The target is a DUF2508 domain-containing protein from Eubacteriaceae.

Target sequence: MKMTEYIQESNGIENRKKQWKEVLKTISKKTAEQLERERIRQEEKDFVQLINQAKEDWKNAQIYFEEVTDPDLIELAIYQMEAAKVFYMYLLKEAKRKGISA

Starting minibinder: SYLEILVAQARKAKPFTTPEEMKQFKKALFGVIMFVLTHPGGEPTKQEVRDKIQKVIDENPGMAPAVRKQLLDLKAKV

Predicted structure:
């Protein structure tokens, strides 16, 4: 009877330790998953900001063309508008490929 | 490409001697550039570009003759 009681108490302690370790693993996994989801959301926000900046850069290139007064700079302004448009369109295409709503 | 043609036409604006001719040419050229750059479904056809140039001419009957001539020259190059 005494030996059996010691074995039962030892097994109960070990089962409680195992249950507690499983609880800690679950919490740690949920925390890691939450941090990963937040990292992904931040990366998507950063990419959307890049798209918005590229859109503004294209708008600003259009304004520069309208404001340029030096005939020698008109050619530059045209190429700057094209480059800005190409980059913006590239980022929109990358957003679709990545499944990012922009 | 259309942009190379448009750039080549912009080079011909250097001889314009009045600020008003330069302003009119730049405004008209900007309209054609934006039509090309923002055309839905990608690059417009040559006829669509020619039609846009003619529309700009028709919508601006007070356009200086030198500017109109430059736009007609552009239309012919497309």
């Amino acid at each position: 009877m005494k030996m059996t009681e010691y074995i039962q108490e030892s097994n109960g302690i070990e089962n409680r330790k195992k249950q507690w370790k499983e609880v800690l693993k679950t919490i740690s996994k949920k925390t890691a998953e939450q941090l990963e989801r937040e990292r992904i959301r931040q990366e998507e926000k950063d990419f959307v900001q890049l798209i918005n900046q590229a859109k503004e850069d294209w708008k600003n290139a259009q304004i520069y063309f309208e404001e340029v007064t030096d005939p020698d700079l008109i050619e530059l302004a045209i190429y700057q508008m094209e480059a800005a448009k190409v980059f913006y369109m590239y980022l929109l295409k990358e957003a679709k490929r990545k499944g990012i709503s922009a | 490409s259309y942009l190379e043609i448009l750039v080549a036409q912009a080079r011909k604006a250097k001889p314009f001697t009045t600020p008003e001719e330069m302003k009119q040419f730049k405004k008209a050229l900007f309209g054609v550039i934006m039509f090309v750059l923002t055309h839905p479904g990608g690059e417009p056809t040559k006829q669509e570009v020619r039609d846009k140039i003619q529309k700009v001419i028709d919508e601006n009957p007070g356009m200086a003759p030198a500017v109109r001539k430059q736009l007609l020259d552009l239309k012919a190059k497309v």

Every structure and outcome here is a computed prediction, and none comes from measurement.

The first candidate, V7N/M34N, is predicted to impair binding severely. In the starting design, V7 on the binder's first helix rests against target E75, I78 and Y79, while M34 on the second helix meets target Q62. With two asparagines, the binder has no reliable placement. Burying polar amides in place of greasy side chains is probably costly, though either mutation could be responsible. The starting design remains the incumbent.

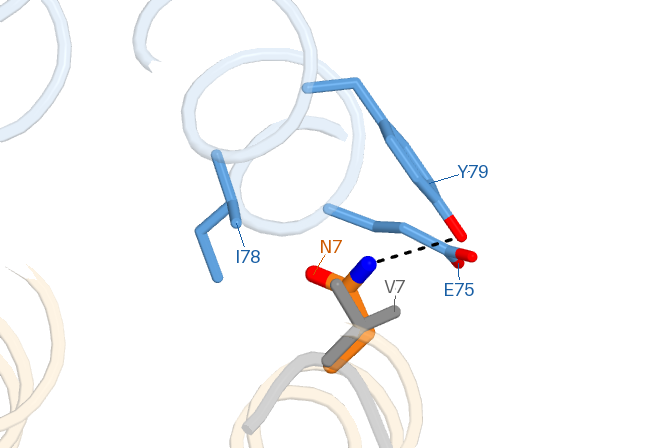
V7N beside target E75, I78 and Y79, with the old side chain in gray, the new one in orange and target residues in blue. Dashes in these pictures mark polar contacts in a single prediction; the description keeps to bonds found in a majority of the models.

With R11Q/K26R, computed binding goes down sharply. Binder R11 forms a salt bridge with target E75, and binder K26 hydrogen-bonds to the target backbone at F65, E66 and V68. Neutral glutamine cannot keep the salt bridge, a plausible cost, but the new complex is too uncertain to check.

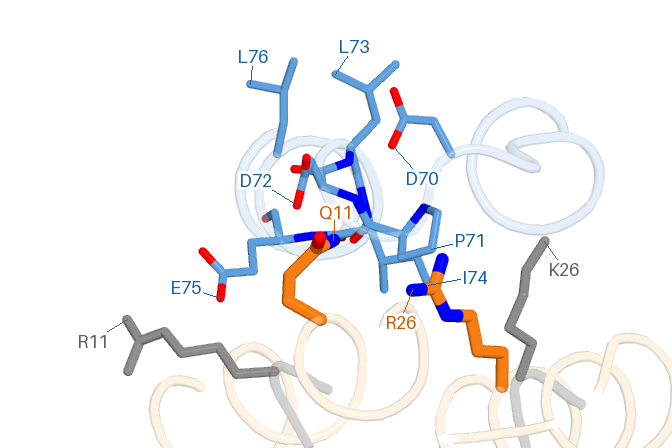
R11Q/K26R laid onto the incumbent's pose, near target P71, D72, I74 and E75.

A10G/F30W is predicted to be very harmful. Binder A10 only grazes target I74 and I78, whereas F30 sits among target Q62, F65, E66 and M81. No convincing bound arrangement emerges after the change. Glycine may loosen the first helix, or tryptophan may be too large for the phenylalanine's site.

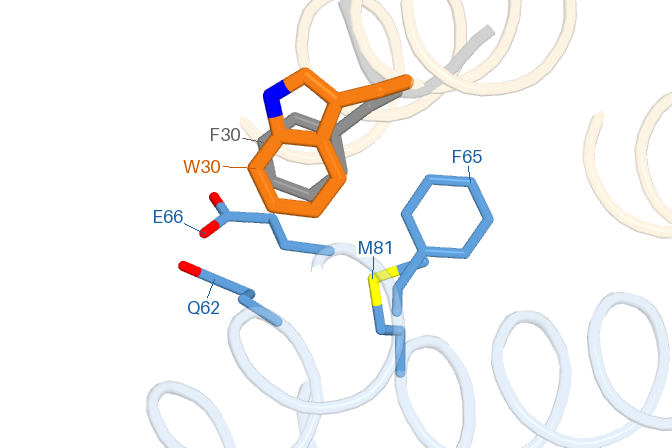
F30W among target Q62, F65, E66 and M81.

V7A/P15L is predicted to improve binding greatly, and it becomes the incumbent. The smaller A7 keeps target E75 and Y79 but lets go of I78. Elsewhere, binder A10 settles against target I74, and binder L37 gains contact with target E82 and a backbone hydrogen bond to K85, while F30 loses target E66. Position 15 makes no lasting target contact before or after. Alanine may let the helices seat more closely, and replacing proline may steady the first helix, so neither gets sole credit.

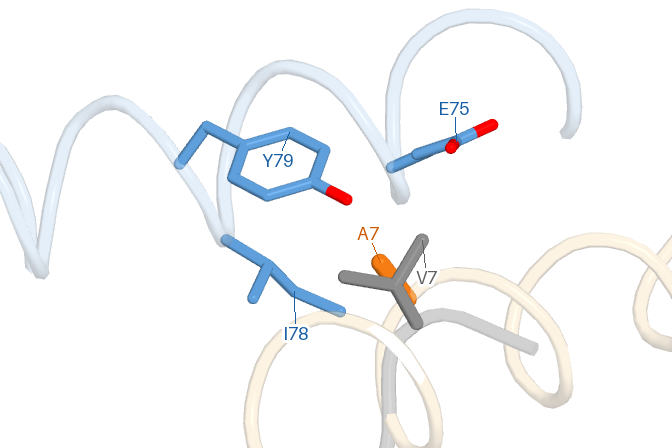
V7A beside target E75, I78 and Y79.

Computed binding goes down with K26R/L37F. Arginine reproduces the lysine's contacts, including its hydrogen bonds to the target backbone. F37 lies against target M81, E82 and K85 but lacks the leucine's backbone hydrogen bond to K85. Binder F30 regains target E66, yet A10 parts from target I74 and T38 from target W58, which suggests that the bulkier pair shifts the fit.

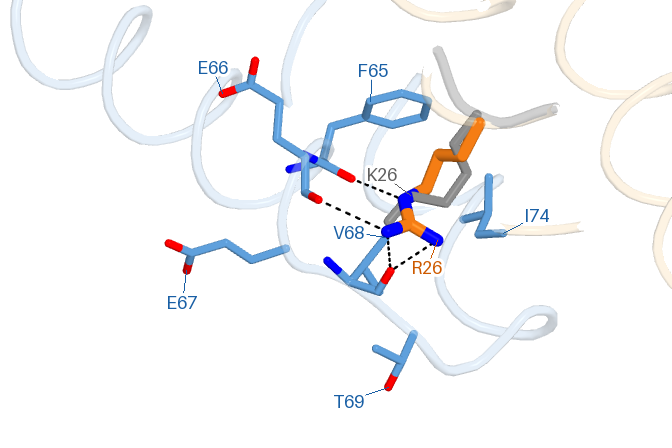
K26R alongside target F65, E66, V68 and I74.

The triple mutation M22F/F30D/M34N is predicted to impair binding badly. All three sit on the second helix, where M22 touches target P71, F30 covers target Q62, F65 and M81, and M34 also meets Q62. The candidate finds no dependable position. Aspartate is a natural suspect, since it puts a negative charge on a largely hydrophobic patch near target E66.

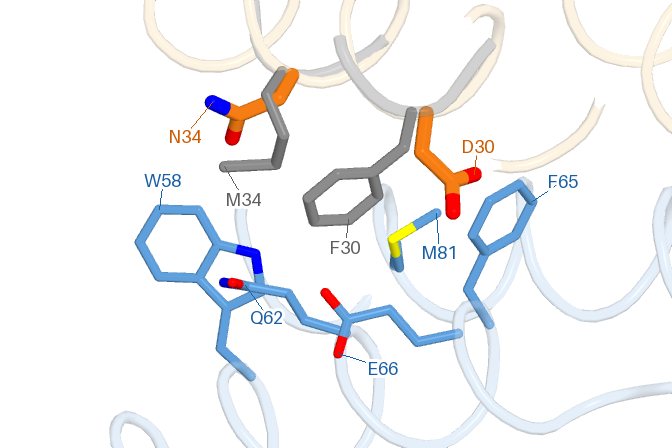
F30D and M34N overlaid on the incumbent's pose, with target W58, Q62, F65, E66 and M81.

For A7L/R11K, computed binding drops steeply. The incumbent's A7 fits against target E75 and Y79, and its R11 pairs with that same glutamate. The new contacts cannot be trusted, but leucine may crowd a tight spot, and lysine, though still positive, lacks arginine's reach and broad hydrogen-bonding tip.

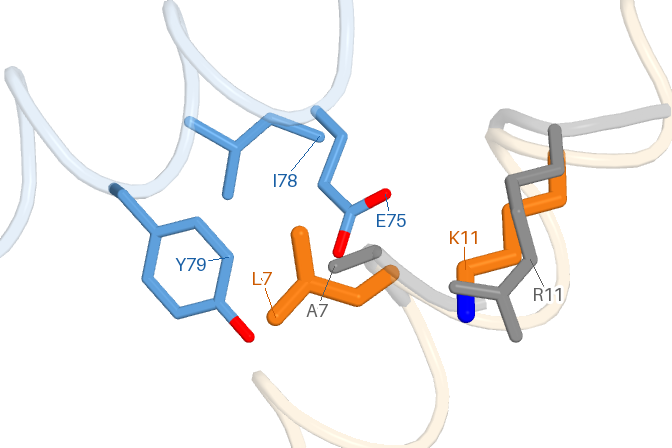
A7L/R11K facing target E75, I78 and Y79.

M22L/G31A/D73E is predicted to be helpful, and all three mutations carry forward. L22 leans on target T69 where methionine touched P71, and binder A13 now meets that proline. Neither position 31 on the second helix nor position 73 on the fourth holds a steady target contact. Alanine generally supports a helix better than glycine, so some of the gain may come from within the binder.

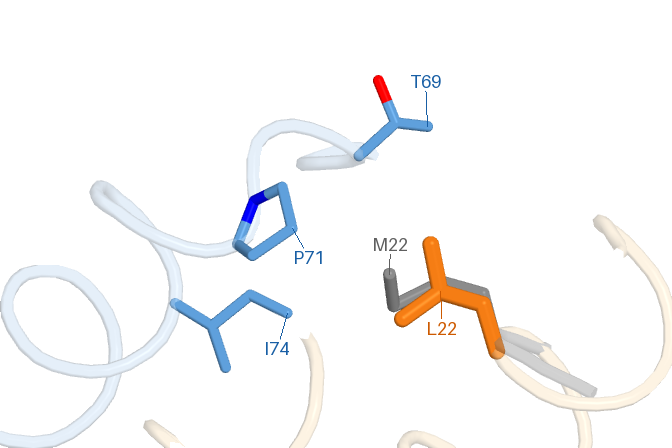
M22L near target T69, P71 and I74.

L3Y/A13P is predicted to do great harm. Both are on the first helix, with L3 against target E82 and A13 against target P71, and the mutated binder cannot be placed with confidence. Proline lacks the backbone hydrogen that a helix needs and may distort it, although the larger tyrosine could also contribute.

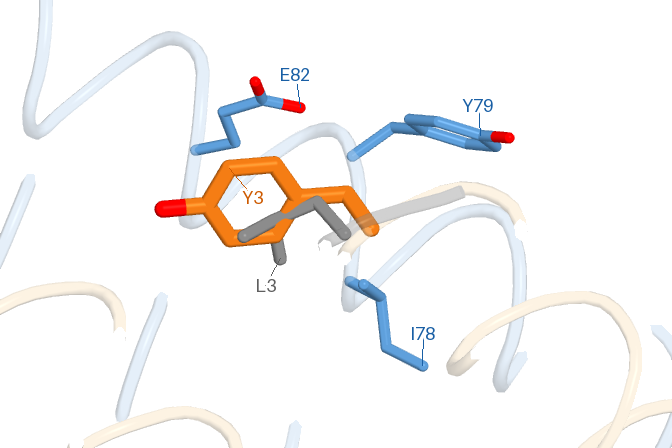
L3Y beside target I78, Y79 and E82.

K26V/I33W is predicted to be harmless but brings no clear gain, so the incumbent stays. Valine keeps the lysine's packing against target F65, V68 and I74 while giving up its hydrogen bonds. W33 retains the isoleucine's contacts with target F65, I78 and M81, reaches E82, and hydrogen-bonds to the I78 backbone. The binder's first helix also gains contacts, while T38 loses target W58. These gains and losses may simply cancel.

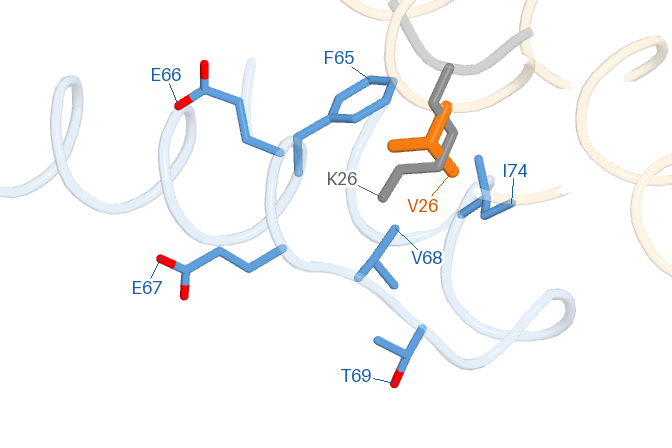
K26V alongside target F65, V68 and I74.

With F30H/L37Y, computed binding goes far down. Histidine touches target F65 and E66 but misses Q62 and M81, which phenylalanine reached. Y37 gains target W58 and hydrogen bonds to E82, while losing M81 and the backbone bond to K85. Binder K26 also detaches from target F65, and A7 from target E75. The new polar bonds apparently cannot repay the loss of hydrophobic packing.

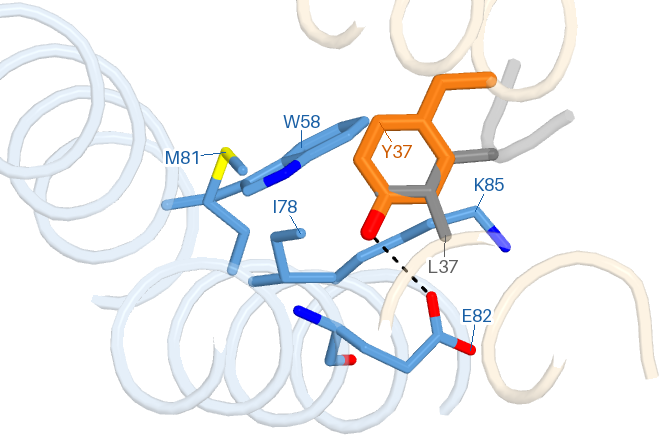
L37Y among target W58, M81, E82 and K85.

F30V/M34K is predicted to impair binding heavily. No credible complex remains to compare with the incumbent, where these binder residues together cover target Q62, F65 and M81. Valine probably cannot span the surface that the aromatic ring does, and lysine brings a charge to a place where methionine packs without one.

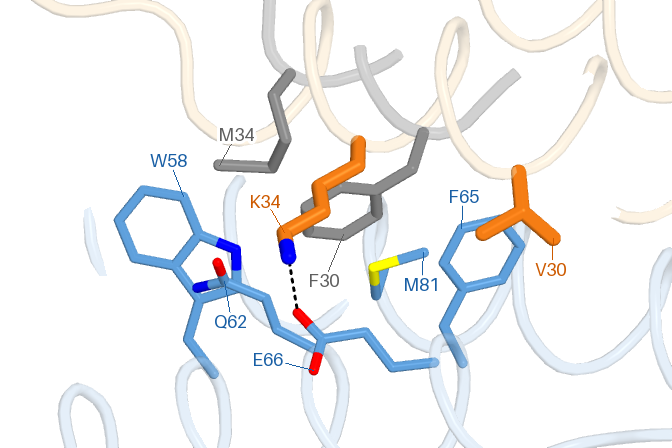
F30V/M34K facing target W58, Q62, F65 and M81.

R11K/L37K sends computed binding sharply down. The incumbent uses R11 for its salt bridge to target E75 and L37 to pack against target M81 and E82, but where the lysines would sit is unclear. K11 may make a poorer bridge. K37 could in principle pair with target E82, but it would also bring a positive charge close to target K85.

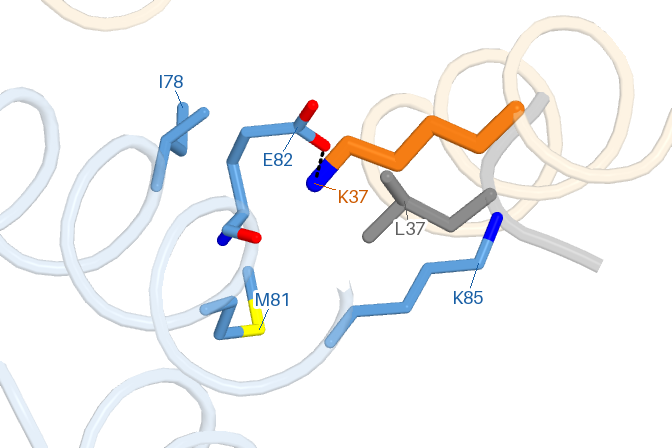
L37K near target I78, M81, E82 and K85.

K26S/F30R is predicted to be highly harmful, and it leaves the binder without a well-defined position. Serine is probably too short to reach the target backbone as K26 does, and it offers less nonpolar surface than the valine tolerated earlier. Arginine puts a charge where F30 covers the hydrophobic target residues F65 and M81.

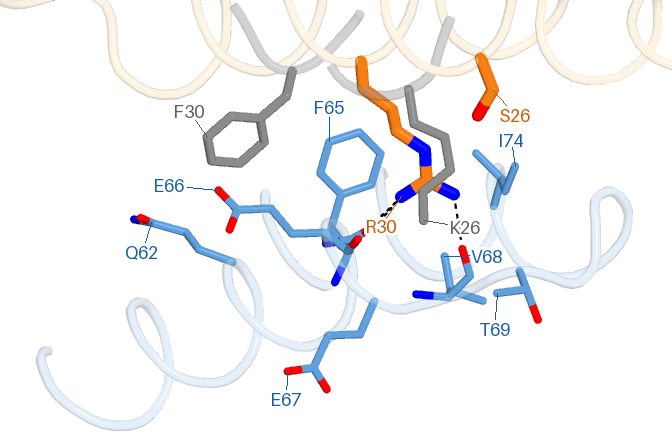
K26S/F30R with target Q62, F65, E66, V68 and I74.

Computed binding goes up with K14D/I33V, making it the new incumbent. D14 still touches target P71 but loses the lysine's salt bridge to target D72, which binder R11 takes over. V33 keeps target I78 and releases F65 and M81. Meanwhile binder L29 reaches target I78, A10 replaces A7 against target E75, and K26 stops packing against target V68. Both mutated residues make fewer contacts, so the benefit may lie in how their neighbours settle.

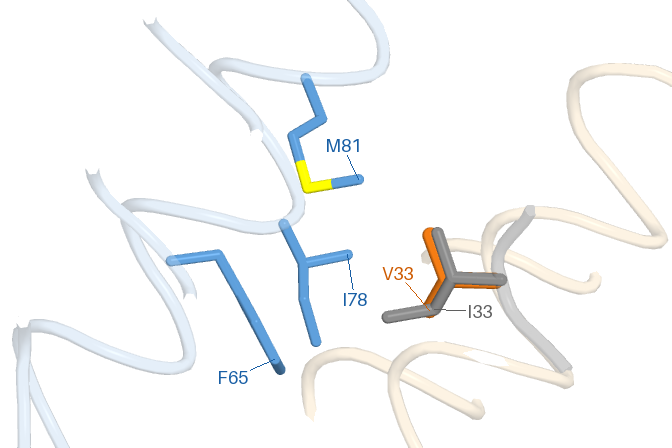
I33V beside target F65, I78 and M81.

A7V/L37I is predicted to impair binding. I37 keeps the leucine's contacts, and V7 adds target E75 to the alanine's I78 and Y79. However, binder A10 and R11 stop packing against E75, and L29 leaves I78. Valine may prop the surfaces apart, which would fit the earlier gain from V7A/P15L, though neither candidate isolates position 7.

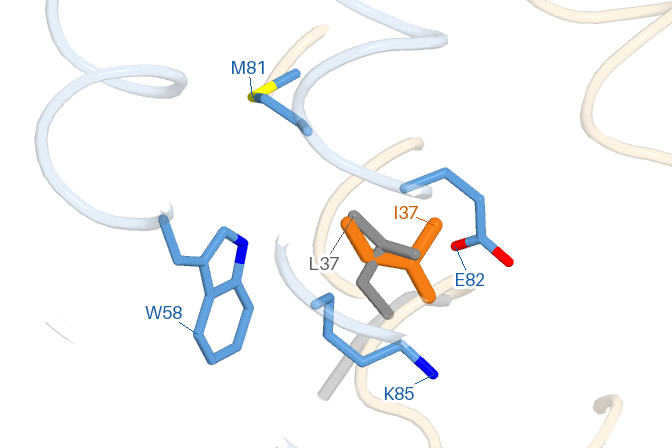
L37I among target W58, M81, E82 and K85.

E4D/D14M leaves computed binding about level and is not carried forward. D4 forms a hydrogen bond to target Y79, which the glutamate only brushed, while M14 makes scant contact with target P71, where the aspartate packed. The effects may offset each other, or both may be minor.

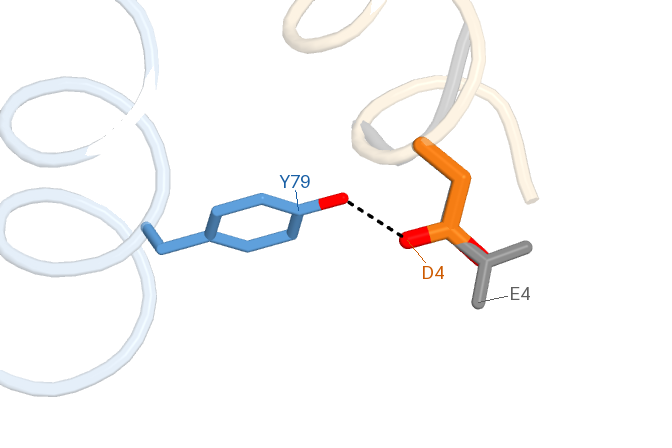
E4D next to target Y79.

M34Q/T38A is predicted to be strongly harmful. Glutamine trades the methionine's packing against target Q62 and M81 for a hydrogen bond to Q62, and alanine loses the threonine's contact with target W58. Binder R11 also stops packing against target E75. This end of the second helix seems to depend on surface coverage that a hydrogen bond does not replace.

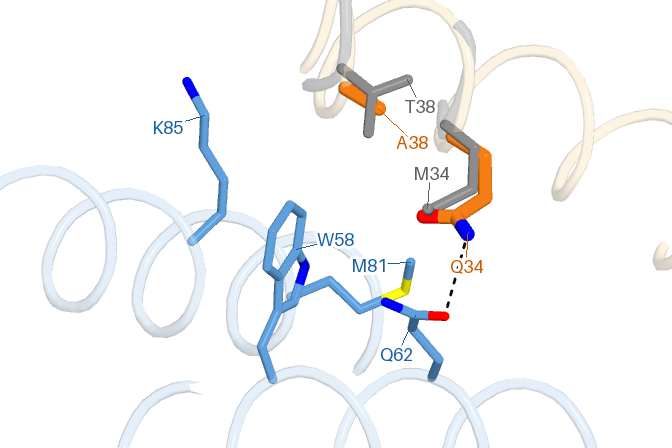
M34Q/T38A facing target W58, Q62, M81 and K85.

With K26I/L29R, computed binding falls a long way, and no trustworthy complex emerges. Isoleucine cannot make the lysine's hydrogen bonds to the target backbone, but neither could the valine tolerated in K26V/I33W. That makes R29 the likelier problem, since it puts a long, charged side chain where leucine meets the hydrophobic target I78.

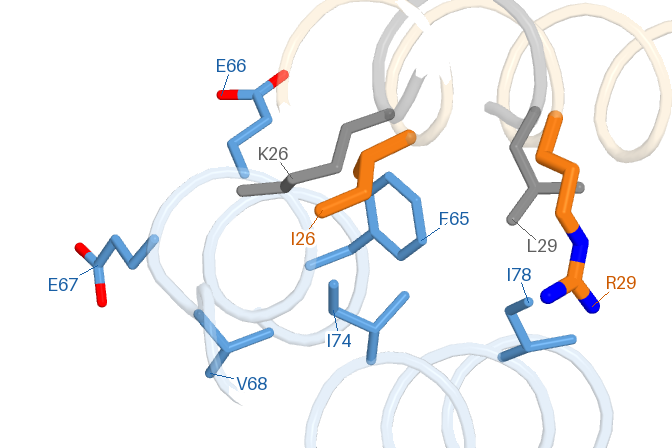
K26I/L29R laid onto the incumbent's pose, with target F65, V68, I74 and I78.

The best design overall carries V7A/K14D/P15L/M22L/G31A/I33V/D73E and is predicted to bind far better than the start, with a confidently modelled interface.

Final sequence: SYLEILAAQARKADLFTTPEELKQFKKALFAVVMFVLTHPGGEPTKQEVRDKIQKVIDENPGMAPAVRKQLLELKAKV

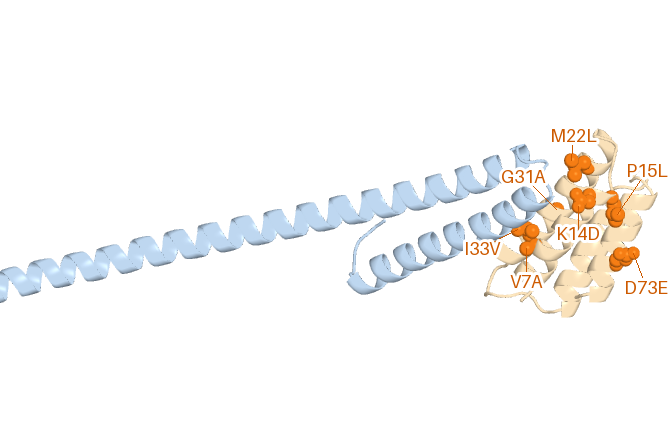
The whole final complex, with the target in pale blue, the binder in pale orange and side chains that differ from the start as orange spheres.

Against this target, the predictions favor a second helix that lays nonpolar side chains across target F65, I78 and M81. That means phenylalanine at binder position 30, methionine at 34 and leucines at 29 and 37, with T38 reaching target W58. Position 33 is more flexible, taking valine in the best design and tryptophan in a neutral pair. Binder L22 meets target T69, and K26 hydrogen-bonds to the target backbone nearby, although those bonds are dispensable alongside W33.

On the first helix, the predictions favor small alanines at 7, 10 and 13, leucine at 3 against target E82, and arginine at 11 to pair with target D72 and E75. Helix-friendly residues at binder positions 15 and 31 may help without touching the target.

Because every candidate combines mutations, the cautions for single positions are inferences. The predictions argue against larger residues at binder position 7, glycine or proline within the first helix, polar or charged replacements at 29 and 34, and any of the tested substitutes for R11, F30 or L37.